# Interface mutations in a nanobody designed against GADD45 gamma

The target is human growth arrest and DNA damage-inducible protein GADD45 gamma.

Target sequence: MTLEEVRGQDTVPESTARMQGAGKALHELLLSAQRQGCLTAGVYESAKVLNVDPDNVTFCVLAAGEEDEGDIALQIHFTLIQAFCCENDIDIVRVGDVQRLAAIVGAGEEAGAPGDLHCILISNPNEDAWKDPALEKLSLFCEESRSVNDWVPSITLPE

Starting nanobody, numbered sequentially rather than by an antibody scheme: EVQLVESGGRLVRTGGSLRLSCAASGFTFSNYPFGWFRQAPGKEREVVAAIHRNASITWHADFVKGRFTISRDNAKNTVYLQMNSLKPEDTAVYYCAAVPEDYKSSSDSSLYWGQGTQVTVSS

Backbone model:
Amino acid sequence: MTLEEVRGQDTVPESTARMQGAGKALHELLLSAQRQGCLTAGVYESAKVLNVDPDNVTFCVLAAGEEDEGDIALQIHFTLIQAFCCENDIDIVRVGDVQRLAAIVGAGEEAGAPGDLHCILISNPNEDAWKDPALEKLSLFCEESRSVNDWVPSITLPE
Amino acid sequence: EVQLVESGGRLVRTGGSLRLSCAASGFTFSNYPFGWFRQAPGKEREVVAAIHRNASITWHADFVKGRFTISRDNAKNTVYLQMNSLKPEDTAVYYCAAVPEDYKSSSDSSLYWGQGTQVTVSS
């Protein structure tokens, strides 16, 4: 299974605008979640959170670049996290630029700022967090992607 | 010393069933996710199914979905692959693998592998 195997057909202007909007929303969501202290980073830490309190998780990001293609352990972890998210109606996306992701979340100097950014979970810090406009836009993006059988869509983060 | 020993592979006819077993020792079995992989002659090894330490969380590749089921028995330190409705395309050496308890480094990306068990499906 490769991350590049799924390819849908879209009109170019709508596909480009949709992708740019999703990237901007993800960037905004990551910044907002980090400021509120509701980010979990790391494959191991994310698996623990999903085991214990999955109902509080609202969004999941899997990140892997070309340097990760031969990492079979990471592939298995991704496979299991994807299956879990799909079974529990947790929206999930993938990002190819791990360095850009690190720049966004690394702005916080919190304890547990991670060496592992291959998986990020966004949790609901309070009952109003699910009303975040960025999260709503991403939820629609994921729903639209599922309608064309793209269960874990790719997002490109903006510069 | 981590050891994984697969068993149960044999020759079966198309439409038949097999159950593969993977007995594990040398580590705390319940802490590890496991996967079943297969490799046909001249092809790259591919993941068939995976199971989390929480046995209710599983994944199966699309080419085996509905036909194969991964499971685990922590009391017996064993992972299983139930294979139904077998096709000639399922002919391969099947490997069990344990995923390292914590993932921290690409240099430590090797899984703990078994020796493999041959499954051959005839017309």

All structures and binding effects described here are computed, not measured.

## CDR3 and CDR2 against the target helices

E101S+S109M+L111Y, within CDR3, is predicted to disfavor binding relative to the reference, meaning the best design so far, which is initially the starting nanobody. In the reference, binder L111 rests against target I72 and A73, while binder E101 grazes target Y44 and binder S109 grazes target D71 and A73. The mutant cannot be placed reliably, so its contacts are unknown, although tyrosine may be too bulky for the leucine's position.

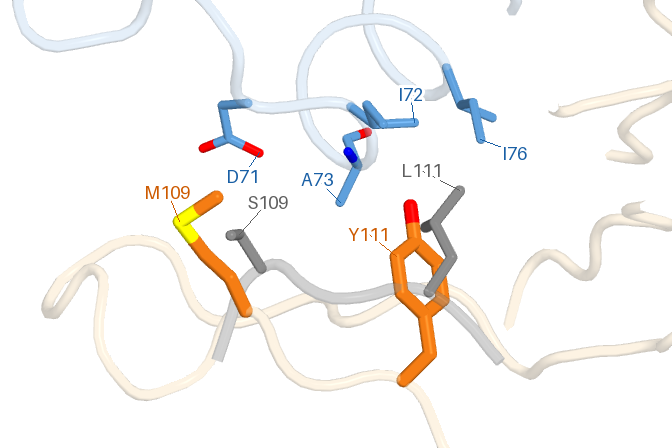
L111Y and S109M near target D71, I72, A73 and I76, with old side chains in gray, new ones in orange and target residues in blue. Each close-up shows one of several predicted models, with close polar atoms joined by dashes; some don't hold up in repeat predictions, and the text doesn't count them.

By the model's reckoning, R53F+W59L+P100Q is a weaker binder than the reference. Binder W59 originally lies against target T79, whereas binder R53 and P100 only brush target N51 and H77, respectively. Losing the broad indole surface is a plausible cause, but no dependable pose is available to support this.

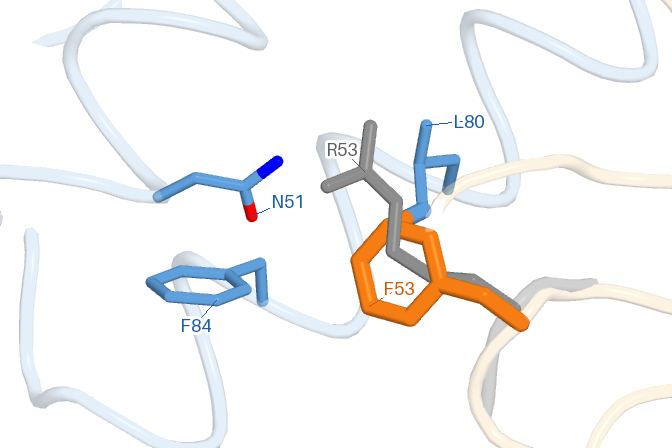
R53F near target N51, L80 and F84, with the old binder superimposed on the new pose.

Our model estimates that I51Y+H52I+T58L diminishes binding. Of these CDR2 residues, only H52 originally makes a substantial contact, with target L80; binder I51 skims the same leucine, and binder T58 skims target A83. The mutant's placement is uncertain, and no single mutation can be blamed.

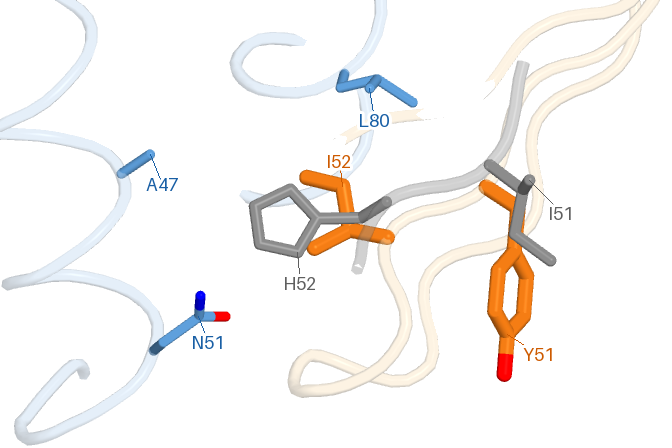
H52I and I51Y beside target A47, N51 and L80.

With P100I+L111W, the binder is expected to grip the target less well. The mutations remove a backbone-constraining proline near target H77 and replace the leucine on target I72 and A73 with a large ring system. Again no clear pose emerges. Both aromatic replacements of binder L111 share this result, suggesting limited room, though neither is tested alone.

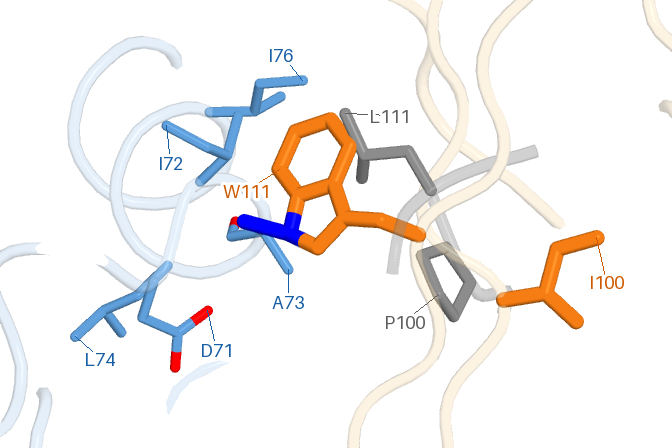
L111W and P100I with target D71, I72, A73, L74 and I76.

## The surfaces around target L80 and Y44

Where P33H+H52T is made, predicted affinity climbs sharply, and this mutant becomes the reference. In CDR1, P33 only grazes target H77 and L80, but H33 settles against L80, which binder T52 also contacts. Elsewhere, binder I57, D102 and Y103 gain contacts with target A83, Y44 and V43, respectively, while binder V99 and L111 loosen from target H77 and A73. A ring at position 33 and a compact residue at 52 may together fit the target leucine better, although their contributions cannot be separated.

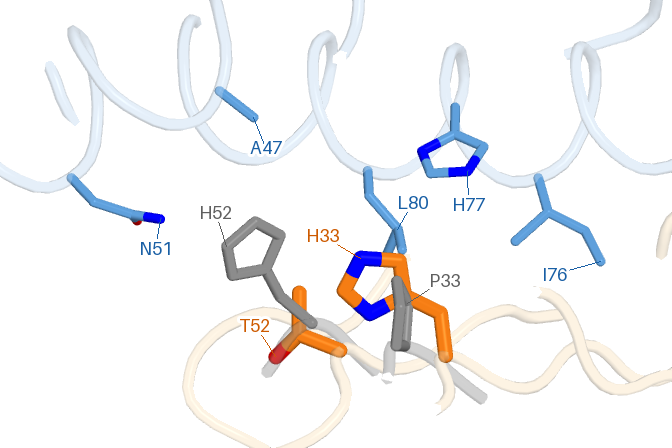
P33H and H52T around target I76, H77 and L80.

In the presence of A97R+E101L+Y103S, modelled binding appears greatly diminished. In the reference, binder Y103 nestles among target V43, A73, L74, H77 and D116 and hydrogen-bonds to target D71. Serine keeps a hydroxyl but lacks the ring's surface and reach, which may explain why the mutant has no reliable pose. The new arginine near target I76 and the loss of glutamate beside target Y44 could also contribute.

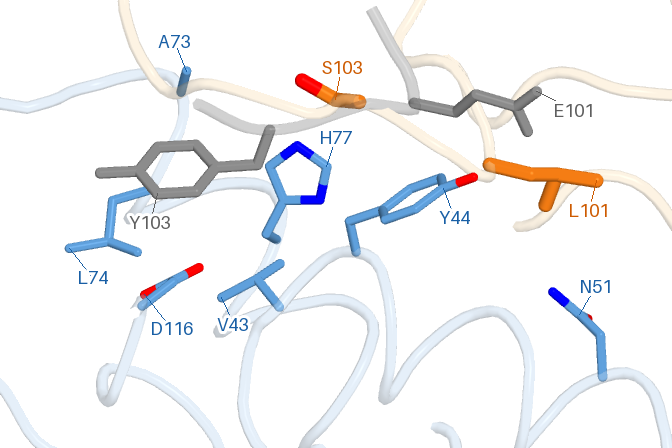
Y103S and E101L with target V43, Y44, L74, H77 and D116.

I57M+E101L is predicted to disfavor binding. Binder I57 touches target L80, A83 and F84, whereas methionine trades L80 for E87. Binder L101 still meets target Y44 but cannot hydrogen-bond through its side chain. Either change could be costly, and mixed gains and losses elsewhere along the target helix leave the cause unresolved.

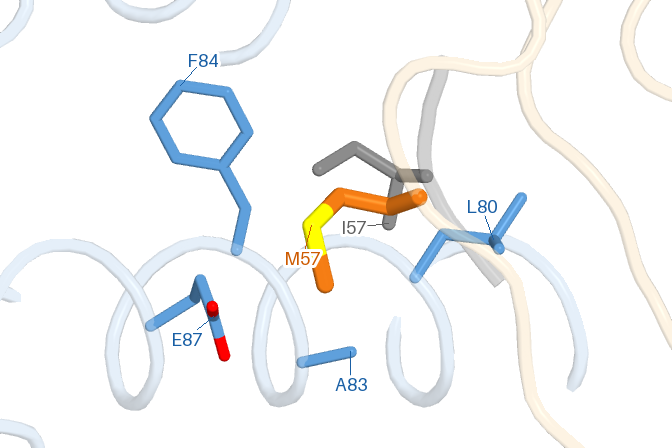
I57M against target L80, A83, F84 and E87.

By the model's reckoning, A55G+D102E+S109D is a stronger binder than the reference, and all three mutations are carried forward. Binder E102 lies against target Y44 as the aspartate does, while binder G55 and D109 make no persistent contact. Nearby, binder E101 gains a hydrogen bond to target Y44, and binder L111 regains target A73. The benefit may therefore come indirectly, from a small resettling of CDR3.

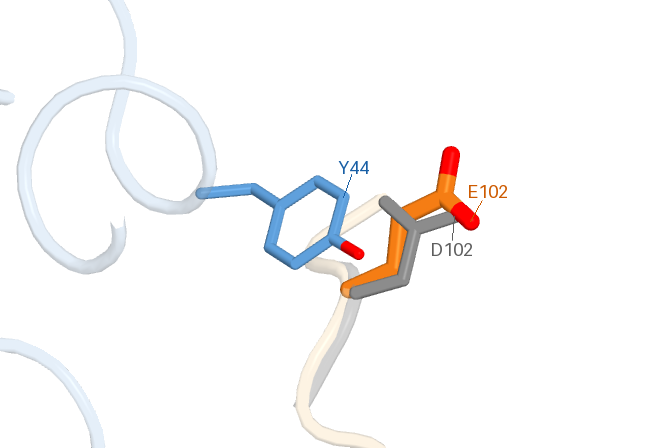
D102E beside target Y44.

## The target loop at D116 and H118

Our model estimates that S105P+S110N leaves binding essentially unchanged, so the reference stands. Binder S105 only brushes target H118, whereas proline rests against both D116 and H118, and binder N110 comes just within reach of target A73. These gains may be offset by losing the hydrogen bond from binder E101 to target Y44 and the contact of binder L111 with target A73.

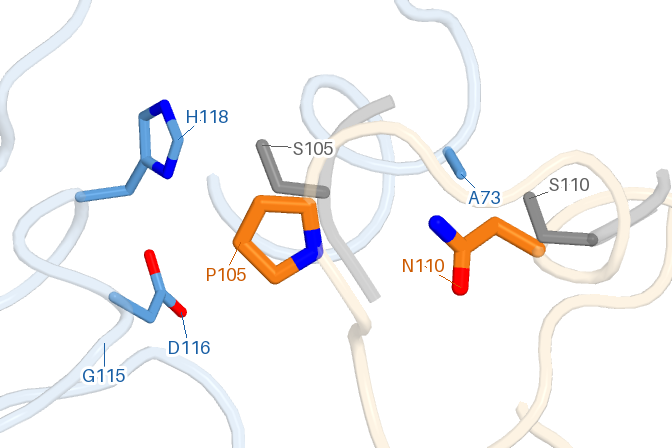
S105P and S110N with target A73, G115, D116 and H118.

With R53S+S105P+S110N, the binder is predicted to grip the target slightly better, and it becomes the reference. Binder P105 and N110 make the contacts just described. Binder E101 again loses its hydrogen bond, and binder Y103 lies less closely against target D71 and A73. Only R53S distinguishes this mutant from the preceding one, so it appears to supply the small advantage. The contacts do not explain why, since neither arginine nor serine engages the target consistently here.

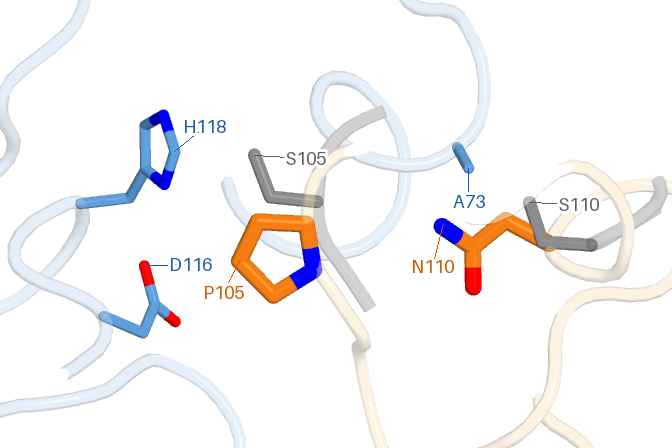
S105P and S110N near target A73, D116 and H118.

## Binder position 52 and the CDR3 rim

Where T52I+E102Y+P105H is made, predicted affinity slips. Binder residue 52 leaves target L80 for F84, and binder H105 exchanges proline's close fit for glancing contacts with target E67, D68, D71 and H118. Binder Y102 stays on target Y44 and adds a backbone hydrogen bond to target H77. That gain apparently does not compensate for the losses, which include the contact of binder Y103 with target D116.

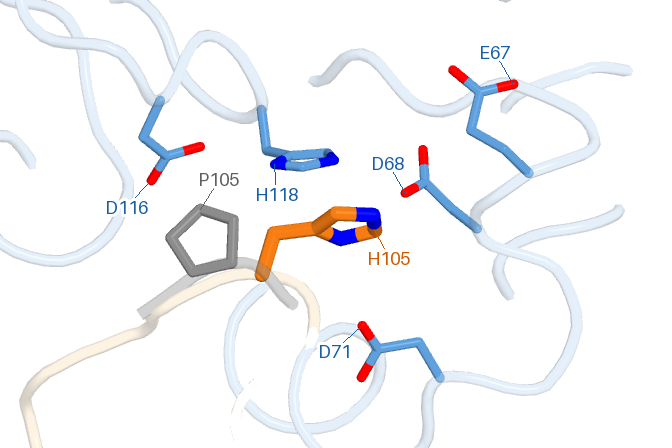
P105H among target E67, D68, D71, D116 and H118.

In the presence of T52H+E101D+N110D, computed binding appears diminished. Binder H52 only grazes target L80, where threonine fits closely, and the shorter acid at binder position 101 scarcely reaches target Y44. Binder D110 loses a faint contact with target A73, and binder Y103 no longer hydrogen-bonds to target D71. The penalty may thus be spread across the interface.

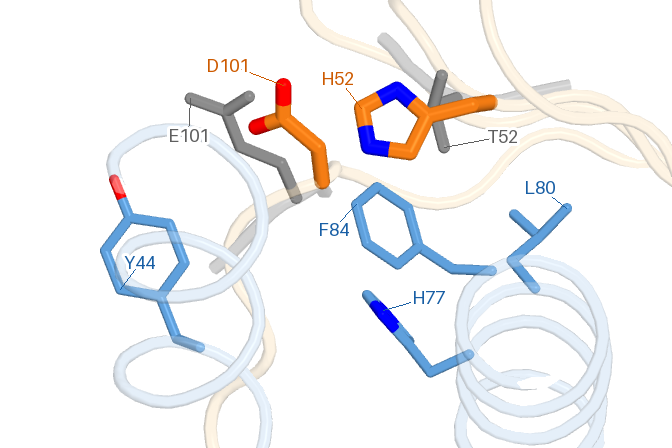
E101D and T52H with target Y44, H77, L80 and F84.

T52F+S56G, within CDR2, probably disfavors binding in the model. Binder F52 keeps target L80 and also reaches A47 and F84, while binder N54 gains a hydrogen bond to target N51. However, glycine gives up serine's light contacts with target N51 and E87, and binder Y103 loses target D116. The contacts offer no clear explanation, but a wider footprint evidently does not guarantee a better prediction.

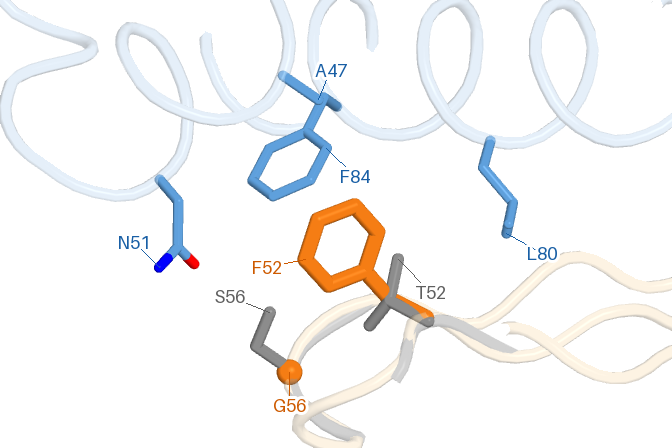
T52F and S56G near target A47, N51, L80 and F84.

By the model's reckoning, E102W+P105Y is about as good a binder as the reference, which is retained. Binder W102 keeps the contact with target Y44. Binder Y105 holds target H118 but not D116, and binder Y103 shifts its packing from target D116 to D71. Tolerance of such large rings suggests that these positions have space around them.

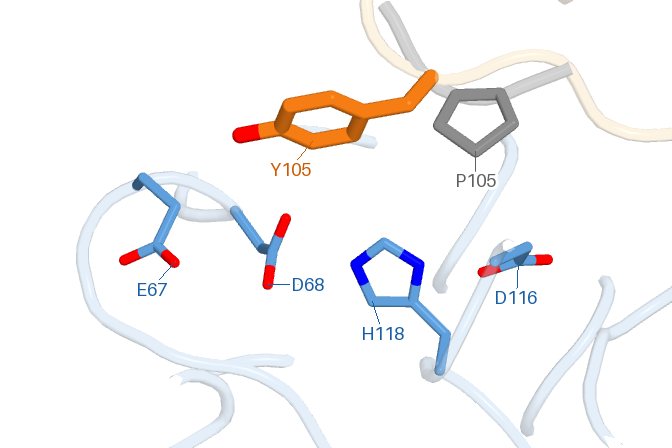
P105Y near target E67, D68, D116 and H118.

Our model estimates that E102A+L111M does not appreciably change binding, and neither mutation is kept. Even alanine at binder position 102 touches target Y44, so glutamate's charge seems dispensable there. Binder M111 retains target I72 and adds A73, consistent with a flexible aliphatic chain being accommodated. Binder D109 also approaches target D71, where repulsion between like charges might cancel a small gain.

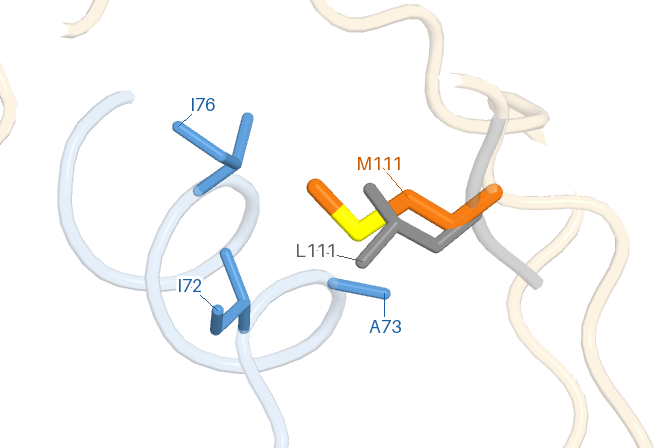
L111M against target I72, A73 and I76.

## The helical face from target Y44 to L80

With H33A+V99S+Y103N, the binder is expected to grip the target far less well. The mutations remove the ring on target L80, put a polar group in place of the valine on target A73, I76 and H77, and replace the tyrosine that reaches target D71. No trustworthy pose remains. Loss of nonpolar surface is a likely cause, and this result echoes the earlier mutant lacking binder Y103.

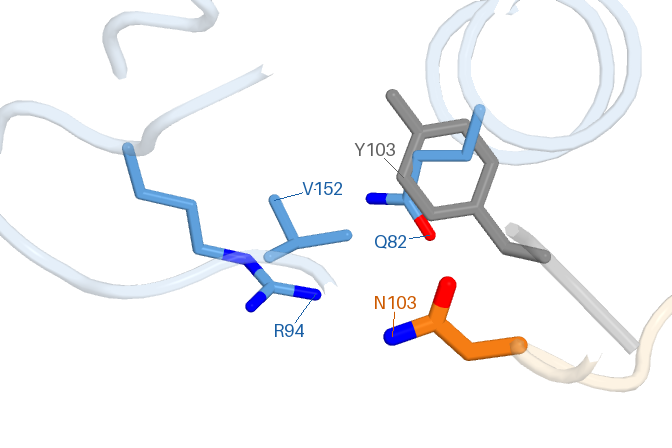
Y103N with target Q82, R94 and V152, with the old binder superimposed on the new pose.

Where E101L+N110F is made, modelled affinity slips. Binder L101 remains against target Y44, but binder F110 finds no stable partner, and binder P105 loses target D116. New contacts by binder A50 and Y103 do not rescue the mutant. Every mutant that replaces binder E101 fares worse, suggesting that glutamate's length and polarity suit the target tyrosine, although other mutations always accompany the change.

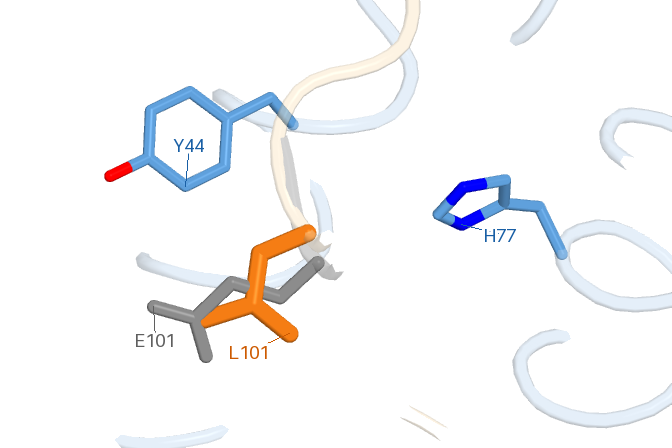
E101L beside target Y44 and H77.

In the presence of H33P+T52H+E102D, which restores three starting residues, predicted binding appears greatly diminished. Binder residues 33 and 52 both leave target L80, for H77 and A47 respectively, and binder D102 disengages from target Y44. Binder I57 and W59 also lose target A83, and binder P100 loses its backbone hydrogen bond to target H77. This mirrors the large gain from P33H+H52T and supports the inference that the pair helps seat the binder on the helix.

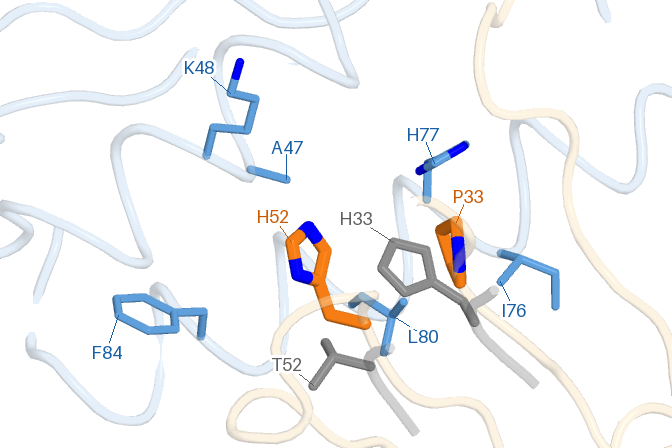
H33P and T52H around target A47, H77, L80 and F84.

## The interface as a whole

The best design is the reference established by R53S+S105P+S110N. It carries P33H+H52T+R53S+A55G+D102E+S105P+S109D+S110N, has a confidently modelled interface, and is predicted to bind far better than the starting nanobody.

Final sequence: EVQLVESGGRLVRTGGSLRLSCAASGFTFSNYHFGWFRQAPGKEREVVAAITSNGSITWHADFVKGRFTISRDNAKNTVYLQMNSLKPEDTAVYYCAAVPEEYKPSSDDNLYWGQGTQVTVSS

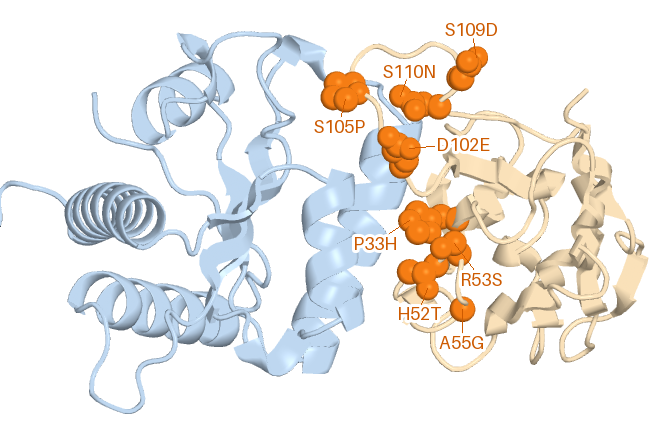
The final complex, with the target in pale blue, the binder in pale orange and side chains that differ from the start as orange spheres.

The predictions favor a binder that covers the largely nonpolar target helix from I72 to F84. Target L80 is best served by histidine at binder position 33 paired with a compact threonine at 52, alongside binder A50. Aromatic and aliphatic side chains at binder F37, V99, L111 and W113 cover the stretch from target I72 to H77, while binder W59 and I57 continue from target T79 to E87. In CDR3, the predictions favor tyrosine at 103, which combines broad packing with a hydrogen bond to target D71, and glutamate at 101 beside target Y44. Binder P100 contributes a backbone hydrogen bond to target H77.

Binder positions 102 and 105 are more permissive, with glutamate, alanine or tryptophan tolerated at the former and serine, proline or tyrosine at the latter. Although the evidence comes from combined mutations, the predictions argue against enlarging binder residue 52, placing an aromatic ring at 111, replacing E101, or shrinking H33, W59, V99 and especially Y103.